# Shaping a minibinder for a MaoC-like domain-containing protein

The target is a MaoC-like domain-containing protein from unclassified Candidatus Rokubacteria.

Target sequence: MPRYYFEDFKVGDAWVFGTWSLSKEEMLAFAREHDPQPIHADEAAAARTPFGGVIASGWQTTLRCIRMFVDGLMAETAGLASPGLDELRWHKPVRAGEVISARAEVIEVGESRSRPDRGRVHFLISGVDAGGEPVMSAKGFFFVARRPPAQP

Starting binder sequence: GKVDMTFEEIIAKLREQFREEVKEELKKSDDKDTVVFIFIFKLFDRNGMKGEAIKVTPDDLKKIVEAFEGD

In silico complex, binder last:
């Protein structure tokens, strides 16, 4: 039984999912497979840039935050589908060993015009550093089922 | 499933581990909600609470701020 249905989401509600970090080995492996720009995949090349060393692929930071969002919230939600993200931003670099907190906030709720058995919940999903500055943010919405009627 | 941390447990842990720091930062900041989220971050980091989610409503944020400004 899901813990959350559409009616349980109010604008301004937030979830904090704890923290994550990446090892250099994790960053290099991901970048070499998925995002092999030299600033992510090549220590020697990255050391010669203003970054002074490798930085995480933005895609990897995004997947870390999404995984925590899924594990901490959406796996317990009567979710139906998501048509994707309407915004994704990588605000600042993330380095090996840096501790990042994932959180999500409800920024909008709305009815589904074509399907009355569900609603739309719009989330702002963020990774933030220890100073409260975003490193990554994404906006996306999910269709969420309404709570079933009580059984007579 | 793990039991979620309650609102009262969050306040208690913040008082135990960060009481004076929270009070000081709330006095200095115009953005009190961000201060609360920073200290929830610090609480998770210090205690290794990486698999649990905390729901925080706008009312919860207000109550946390009041709990530390009322001292």
């Amino acid at each position: 039984m899901p813990r959350y249905y559409f009616e349980d989401f109010k604008v301004g509600d937030a979830w904090v999912f704890g923290t994550w970090s990446l090892s250099k080995e994790e960053m290099l492996a991901f970048a070499r497979e998925h995002d092999p720009q030299p600033i992510h995949a090549d220590e020697a090349a990255a050391a010669r840039t203003p970054f002074g060393g490798v930085i995480a692929s933005g895609w990897q930071t995004t997947l870390r935050c999404i995984r925590m969002f899924v594990d901490g919230l959406m796996a317990e939600t009567a979710g139906l589908a998501s048509p994707g993200l309407d915004e994704l931003r990588w605000h600042k670099p993330v380095r090996a060993g840096e501790v990042i907190s994932a959180r999500a906030e409800v920024i909008e709720v709305g009815e589904s015009r074509s399907r009355p058995d569900r609603g739309r919940v719009h989330f702002l999903i963020s990774g933030v550093d220890a100073g409260g500055e975003p490193v990554m943010s994404a906006k996306g919405f999910f269709f969420v089922a309404r709570r079933p009627p009580a059984q007579p | 499933g793990k039991v979620d941390m309650t609102f009262e447990e969050i306040i208690a842990k913040l008082r135990e581990q960060f009481r004076e720091e929270v009070k000081e930062e709330l006095k200095k900041s115009d953005d009190k909600d961000t201060v609360v989220f920073i200290f929830i971050f610090k609480l998770f980091d210090r205690n290794g609470m990486k698999g649990e989610a905390i729901k925080v409503t706008p009312d919860d944020l207000k109550k946390i701020v009041e709990a530390f400004e009322g001292d």

All structures and binding outcomes described here are computational predictions, and none comes from an assay.

## The target's strand and its surroundings

Q: Is the binder's Pro58→Ser mutant predicted to bind better, worse or the same as the starting design?

A: Worse. Pro58, in the binder's fourth helix, rests against target Gly12, whereas the serine mutant has no reliable bound arrangement. The proline ring may supply both a nonpolar surface and local stiffness. The starting design remains the incumbent, the best so far.

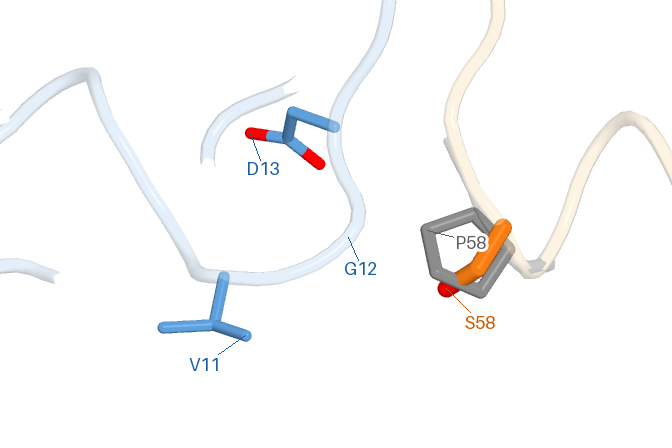
Pro58→Ser beside target Val11, Gly12 and Asp13, with the old side chain gray, the new one orange and target residues blue. Only one of the repeated predictions is pictured each time, with dashes for its possible hydrogen bonds; the description keeps to bonds found in a majority of the models.

Q: Is Phe44→Asn expected to be harmful or helpful?

A: Harmful, apparently. Phe44, in the binder's third helix, covers target Val16 and Gly18. With asparagine, the binder cannot be placed with confidence, perhaps because a small polar amide covers this nonpolar patch poorly.

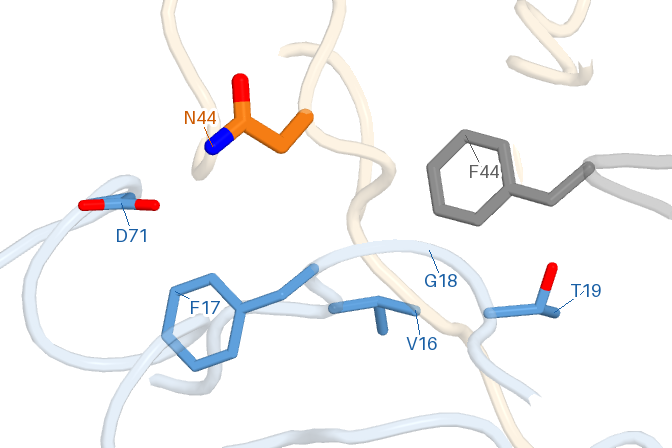
Phe44→Asn, overlaid on the earlier design's pose, near target Val16, Phe17 and Gly18.

Q: Does the Ala53→Met mutant hold the target more tightly?

A: Seemingly not; its predicted grip stays similar. Ala53, in a binder loop, contacts target Phe17 and Gly72. Methionine keeps Phe17 and trades Gly72 for Trp15, apparently an even exchange, so alanine stays.

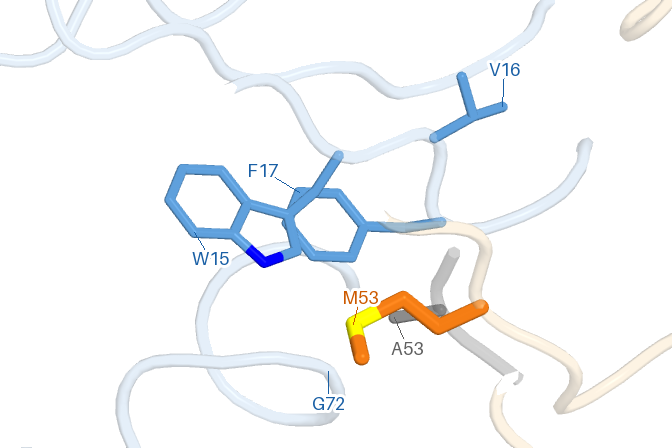
Ala53→Met with target Trp15, Phe17 and Gly72.

Q: Does Asp4→Glu weaken or strengthen the binder's modelled grip?

A: Neither, it is essentially unchanged. Both acids form a salt bridge from the binder's N-terminal loop to target Arg3. The longer glutamate adds a hydrogen bond to target Tyr4 but approaches the like-charged Glu76, and these effects may cancel. Aspartate is retained.

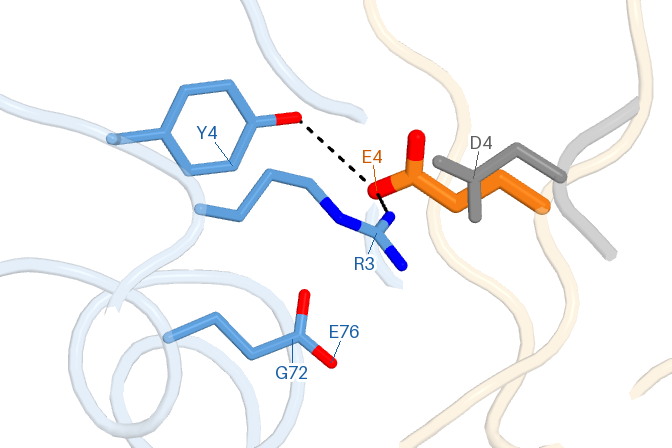
Asp4→Glu with target Arg3, Tyr4 and Glu76.

## The face of the third helix

Q: Is the Asp45→Thr mutant predicted to bind better, worse or the same as the incumbent?

A: Better, and it becomes the incumbent. Aspartate only grazes target Val99, and threonine only grazes Val99 and Thr19, so the contacts do not explain the gain. Removing a charge beside a nonpolar surface may help.

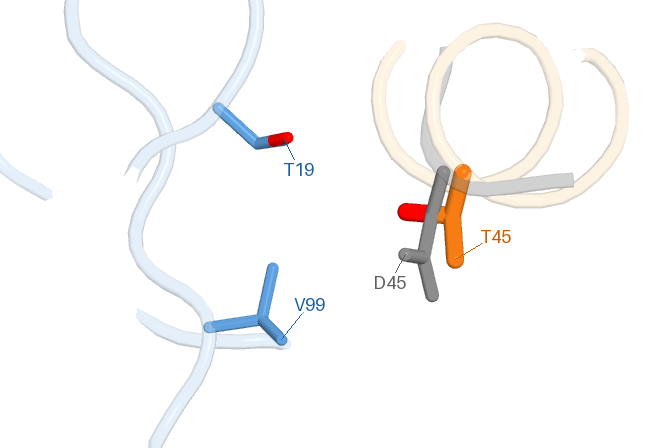
Asp45→Thr beside target Thr19 and Val99.

Q: Is Phe37→Lys harmful or helpful in the prediction?

A: Harmful, apparently. The binder's Phe37 lies against target Ala14, Val16 and Arg103, while the lysine mutant finds no convincing pose. It probably suffers from losing the broad ring and bringing a positive charge near that arginine.

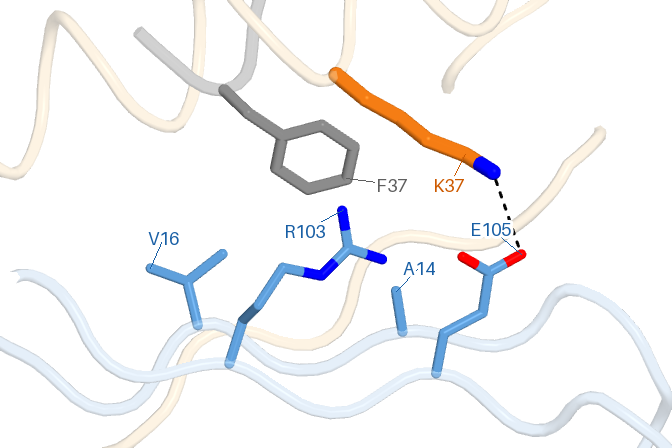
Phe37→Lys with target Ala14, Val16 and Arg103.

Q: Does the Ile40→Leu mutant hold on more tightly?

A: Seemingly not; its computed grip stays similar. Isoleucine sits against target Val16, which leucine merely brushes. Close packing here appears to matter little, at least between these similar hydrophobic residues. The incumbent keeps isoleucine.

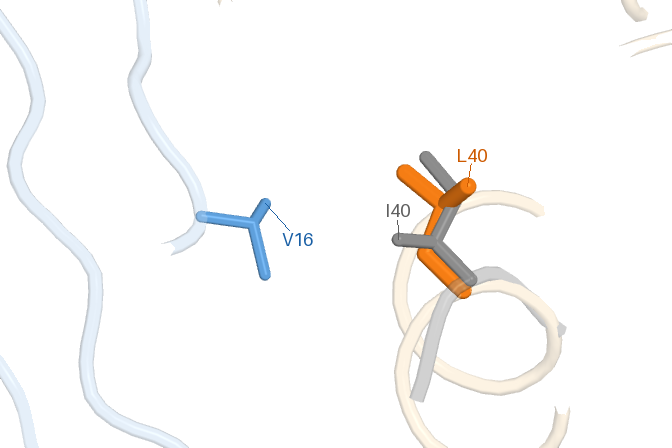
Ile40→Leu next to target Val16.

Q: Would Phe44→Arg be expected to weaken or strengthen the grip?

A: Weaken it, and greatly. Phenylalanine's contacts with target Val16 and Gly18 give way to an uncertain binding mode. Together with the asparagine mutant, this suggests that the patch needs a nonpolar partner and tolerates a charged one especially badly.

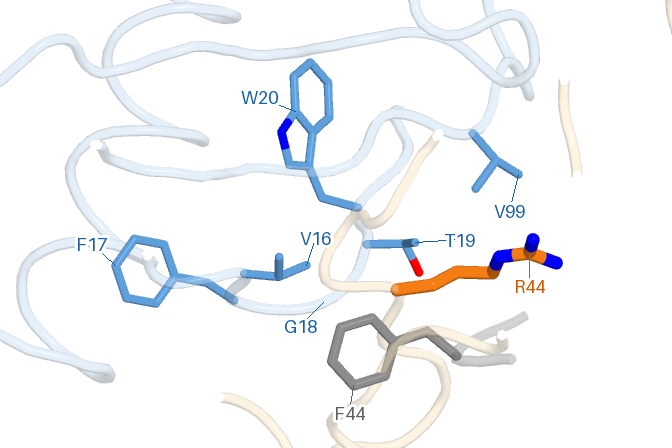
Phe44→Arg, overlaid on the earlier design's pose, near target Val16, Gly18 and Thr19.

## The paired strand and its adjoining loop

Q: Is the Lys55→Ser mutant better, worse or the same as the incumbent in predicted binding?

A: Far worse. Lys55, on the binder's strand, lies along target Trp15 and Asp13 and forms a salt bridge with the latter. Serine offers neither the reach nor the charge, which may be why no dependable complex emerges.

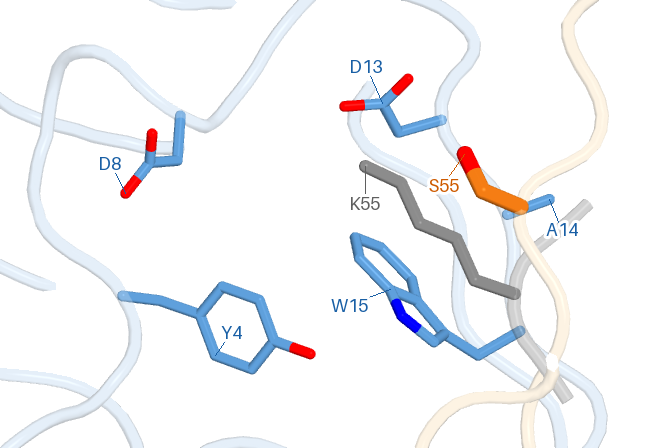
Lys55→Ser with target Asp13 and Trp15.

Q: Is Val56→Lys computed to be harmful or helpful?

A: Very harmful, apparently. The binder's Val56 makes a backbone hydrogen bond with the backbone of target Ala14, and the mutant's placement is uncertain. Lysine has the same backbone atoms, so that contact alone does not explain the loss. Valine's preference for strand geometry may keep the pairing aligned.

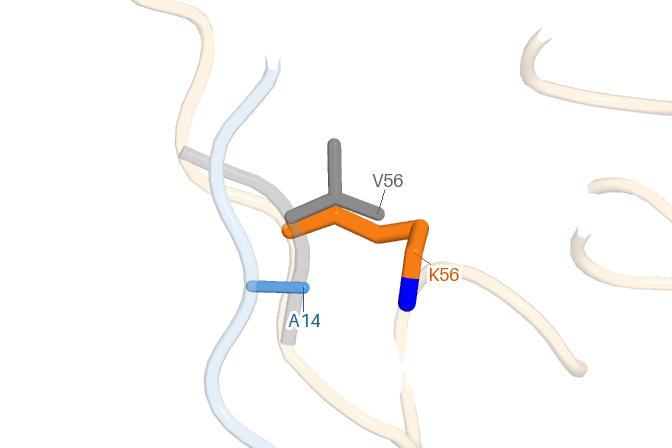
Val56→Lys beside target Ala14.

Q: Does the Ala53→Leu mutant hold the target more tightly?

A: Seemingly not; its predicted grip loosens. Alanine fits against target Phe17 and Gly72, but leucine leaves the binder without a trustworthy pose. Since methionine is tolerated, size alone is an unlikely cause. Leucine's branched end may fit poorly where a flexible, unbranched chain can adapt.

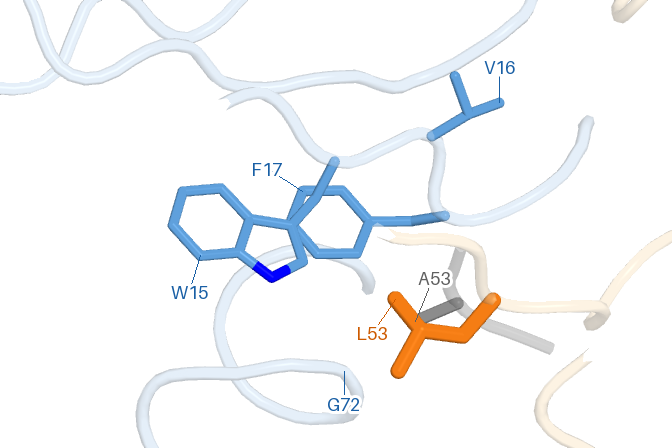
Ala53→Leu with target Trp15, Phe17 and Gly72.

## The middle of the helix and the N-terminus

Q: Does Phe41→Ala weaken or strengthen the modelled grip?

A: It strengthens it greatly, and Ala41 joins Thr45 in the incumbent. Phe41, on the third helix, touches target Thr19, Val99, Ile100, Ser101, Asp129 and Ala130, whereas alanine touches just Gly18 and Ser101.

Contacts also shift along the helix. Binder Thr34 gains a hydrogen bond to target Arg103 and contact with Gly132, and binder Thr45 hydrogen-bonds to the backbone of target Thr19. Meanwhile, binder Ile38 leaves target Gly131, and binder Phe44 leaves target Val16. The bulky ring, for all its contacts, may prop the helix away from a better seat.

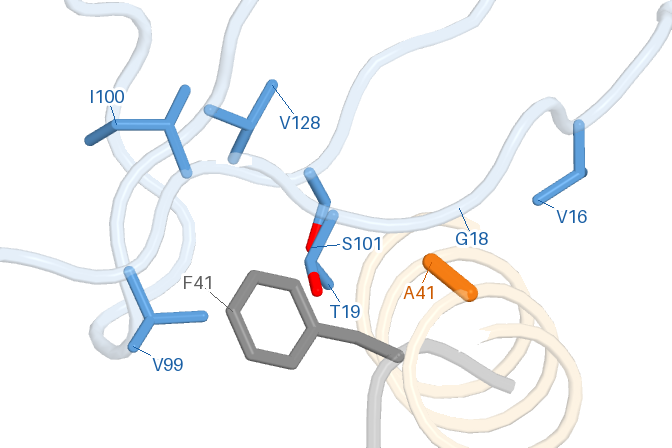
Phe41→Ala among target Gly18, Thr19, Val99 and Ser101.

Q: Is the Lys2→Val mutant expected to bind better, worse or the same as the incumbent?

A: Better, and the mutation is carried forward. Lys2, in the N-terminal loop, leans on target Glu76. Valine nestles against target Tyr4 and makes backbone hydrogen bonds with Arg3, Gly72 and Glu76, while the backbone of binder Gly1 bonds to that of target Asp71. A compact nonpolar residue may let the terminus lie closer to the target.

Farther off, binder Phe44 regains target Val16, although binder Ala41 loses target Ser101 and binder Thr45 loses its bond to target Thr19.

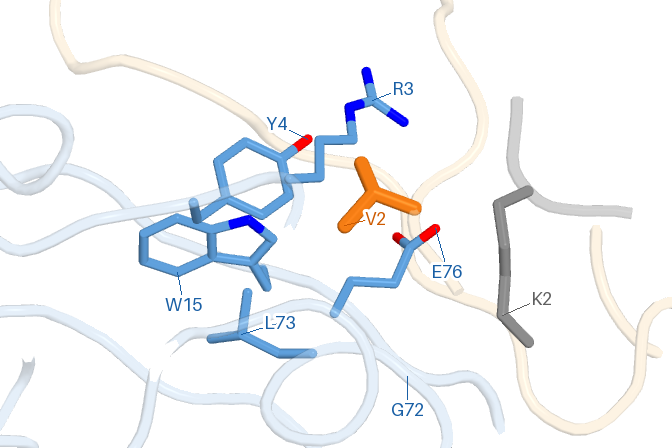
Lys2→Val, with the old binder overlaid on the new pose, near target Arg3, Tyr4, Gly72 and Glu76.

## Around target Trp15 and Val16

Q: Is Lys55→Val predicted to be harmful or helpful?

A: Very harmful, apparently. Valine still touches target Trp15 but gives up the contact and salt bridge with Asp13. Binder Phe44 also lifts off target Val16, Phe17 and Gly18, and contacts gained by binder Val2, Ala41 and Thr45 do not compensate. As both serine and strand-friendly valine fare badly, lysine's long, charged side chain is probably what matters.

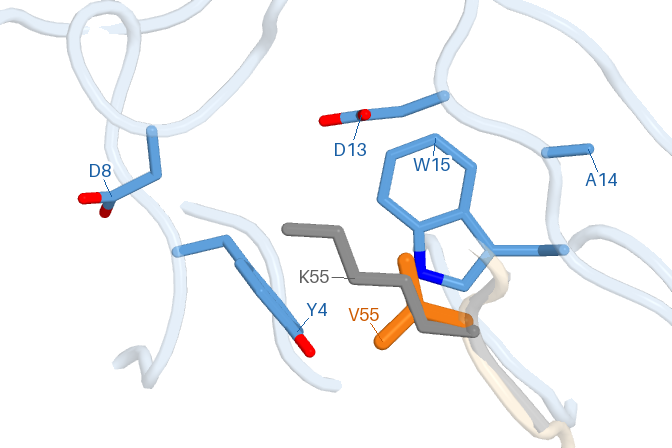
Lys55→Val with target Asp13 and Trp15.

Q: Does the Phe44→Ile mutant hold on more tightly?

A: Seemingly yes, according to the prediction, and it becomes the incumbent. Isoleucine covers the same target residues as phenylalanine: Val16, Phe17 and Gly18. Elsewhere, binder Ile38 reaches target Val128, binder Ala41 returns to target Ser101, and binder Thr45 recovers its hydrogen bond to the backbone of target Thr19. Unlike asparagine and arginine, isoleucine keeps the position nonpolar, and being smaller than phenylalanine, it may let the helix settle closer.

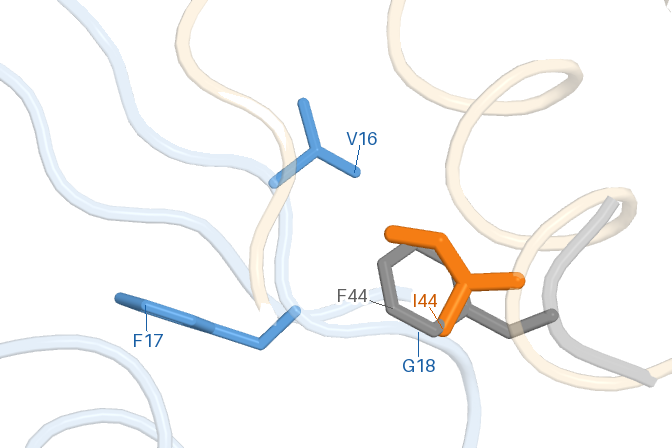
Phe44→Ile against target Val16, Phe17 and Gly18.

Q: Does Glu52→Lys weaken or strengthen the computed grip?

A: Neither, it is essentially unchanged. Either residue in this binder loop makes only glancing contact with target Val16, Phe17 and Gly72, which may be why reversing the charge matters so little. Glutamate stays.

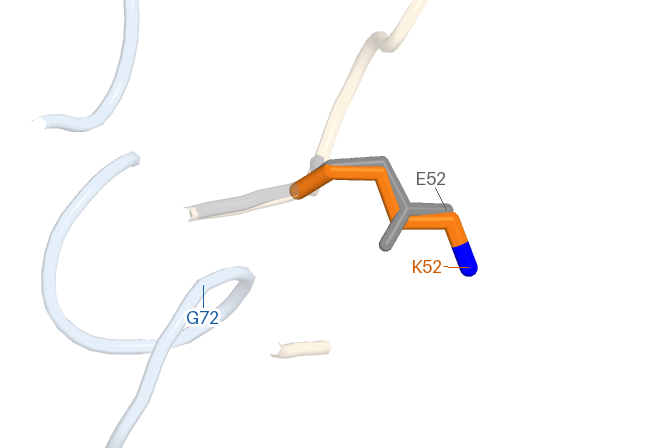
Glu52→Lys near target Gly72.

Q: Is the Ile54→Val mutant predicted to bind better, worse or the same as the incumbent?

A: About the same, so isoleucine stays. Both residues preserve the backbone hydrogen bonding between the binder's strand and target Val16. Both also suit strand geometry, and isoleucine's extra carbon seems to add little.

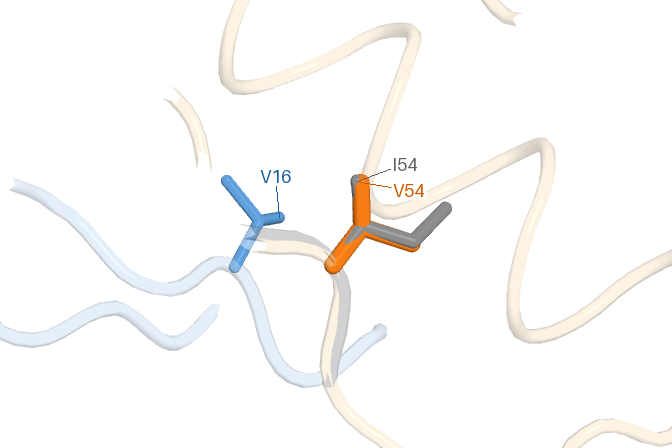
Ile54→Val beside target Val16.

## The whole interface

The best design carries Lys2→Val + Phe41→Ala + Phe44→Ile + Asp45→Thr. It is predicted to bind far better than the start, with a confidently modelled interface.

Final binder sequence: GVVDMTFEEIIAKLREQFREEVKEELKKSDDKDTVVFIFIAKLITRNGMKGEAIKVTPDDLKKIVEAFEGD

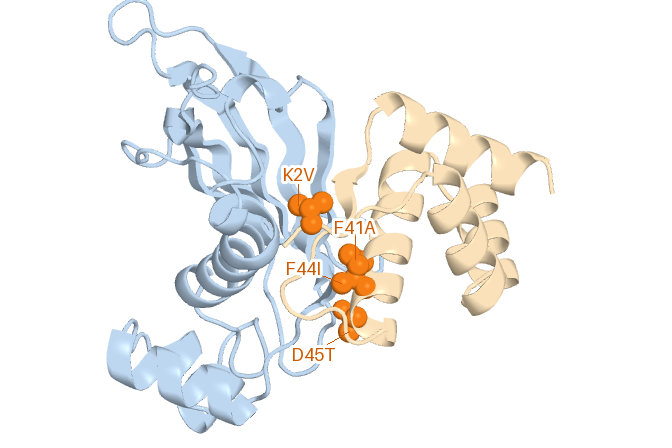
The final complex, with the target pale blue, the binder pale orange and side chains that differ from the start as orange spheres.

The predictions favor a binder strand whose positions 54 and 56 pair, backbone to backbone, with target Val16 and Ala14. Isoleucine or valine suits 54, and valine suits 56. Between them, Lys55 supplies a salt bridge to target Asp13, and nearby Pro58 rests on target Gly12.

On the binder's third helix, they favor nonpolar side chains sized to the surface: aromatic Phe37 against target Ala14, Val16 and Arg103, small Ala41 over target Gly18 and Ser101, and Ile44 across target Val16 to Gly18. Neutral Thr45 adds hydrogen bonding to target Thr19. At the binder's N-terminus, they favor compact Val2 against target Tyr4 and Trp15, with either acid at position 4 facing target Arg3.

In the binder, the predictions argue against polar or charged residues at 44, lysine at 37 or 56, short uncharged residues at 55, leucine at 53, serine at 58 and a bulky ring at 41.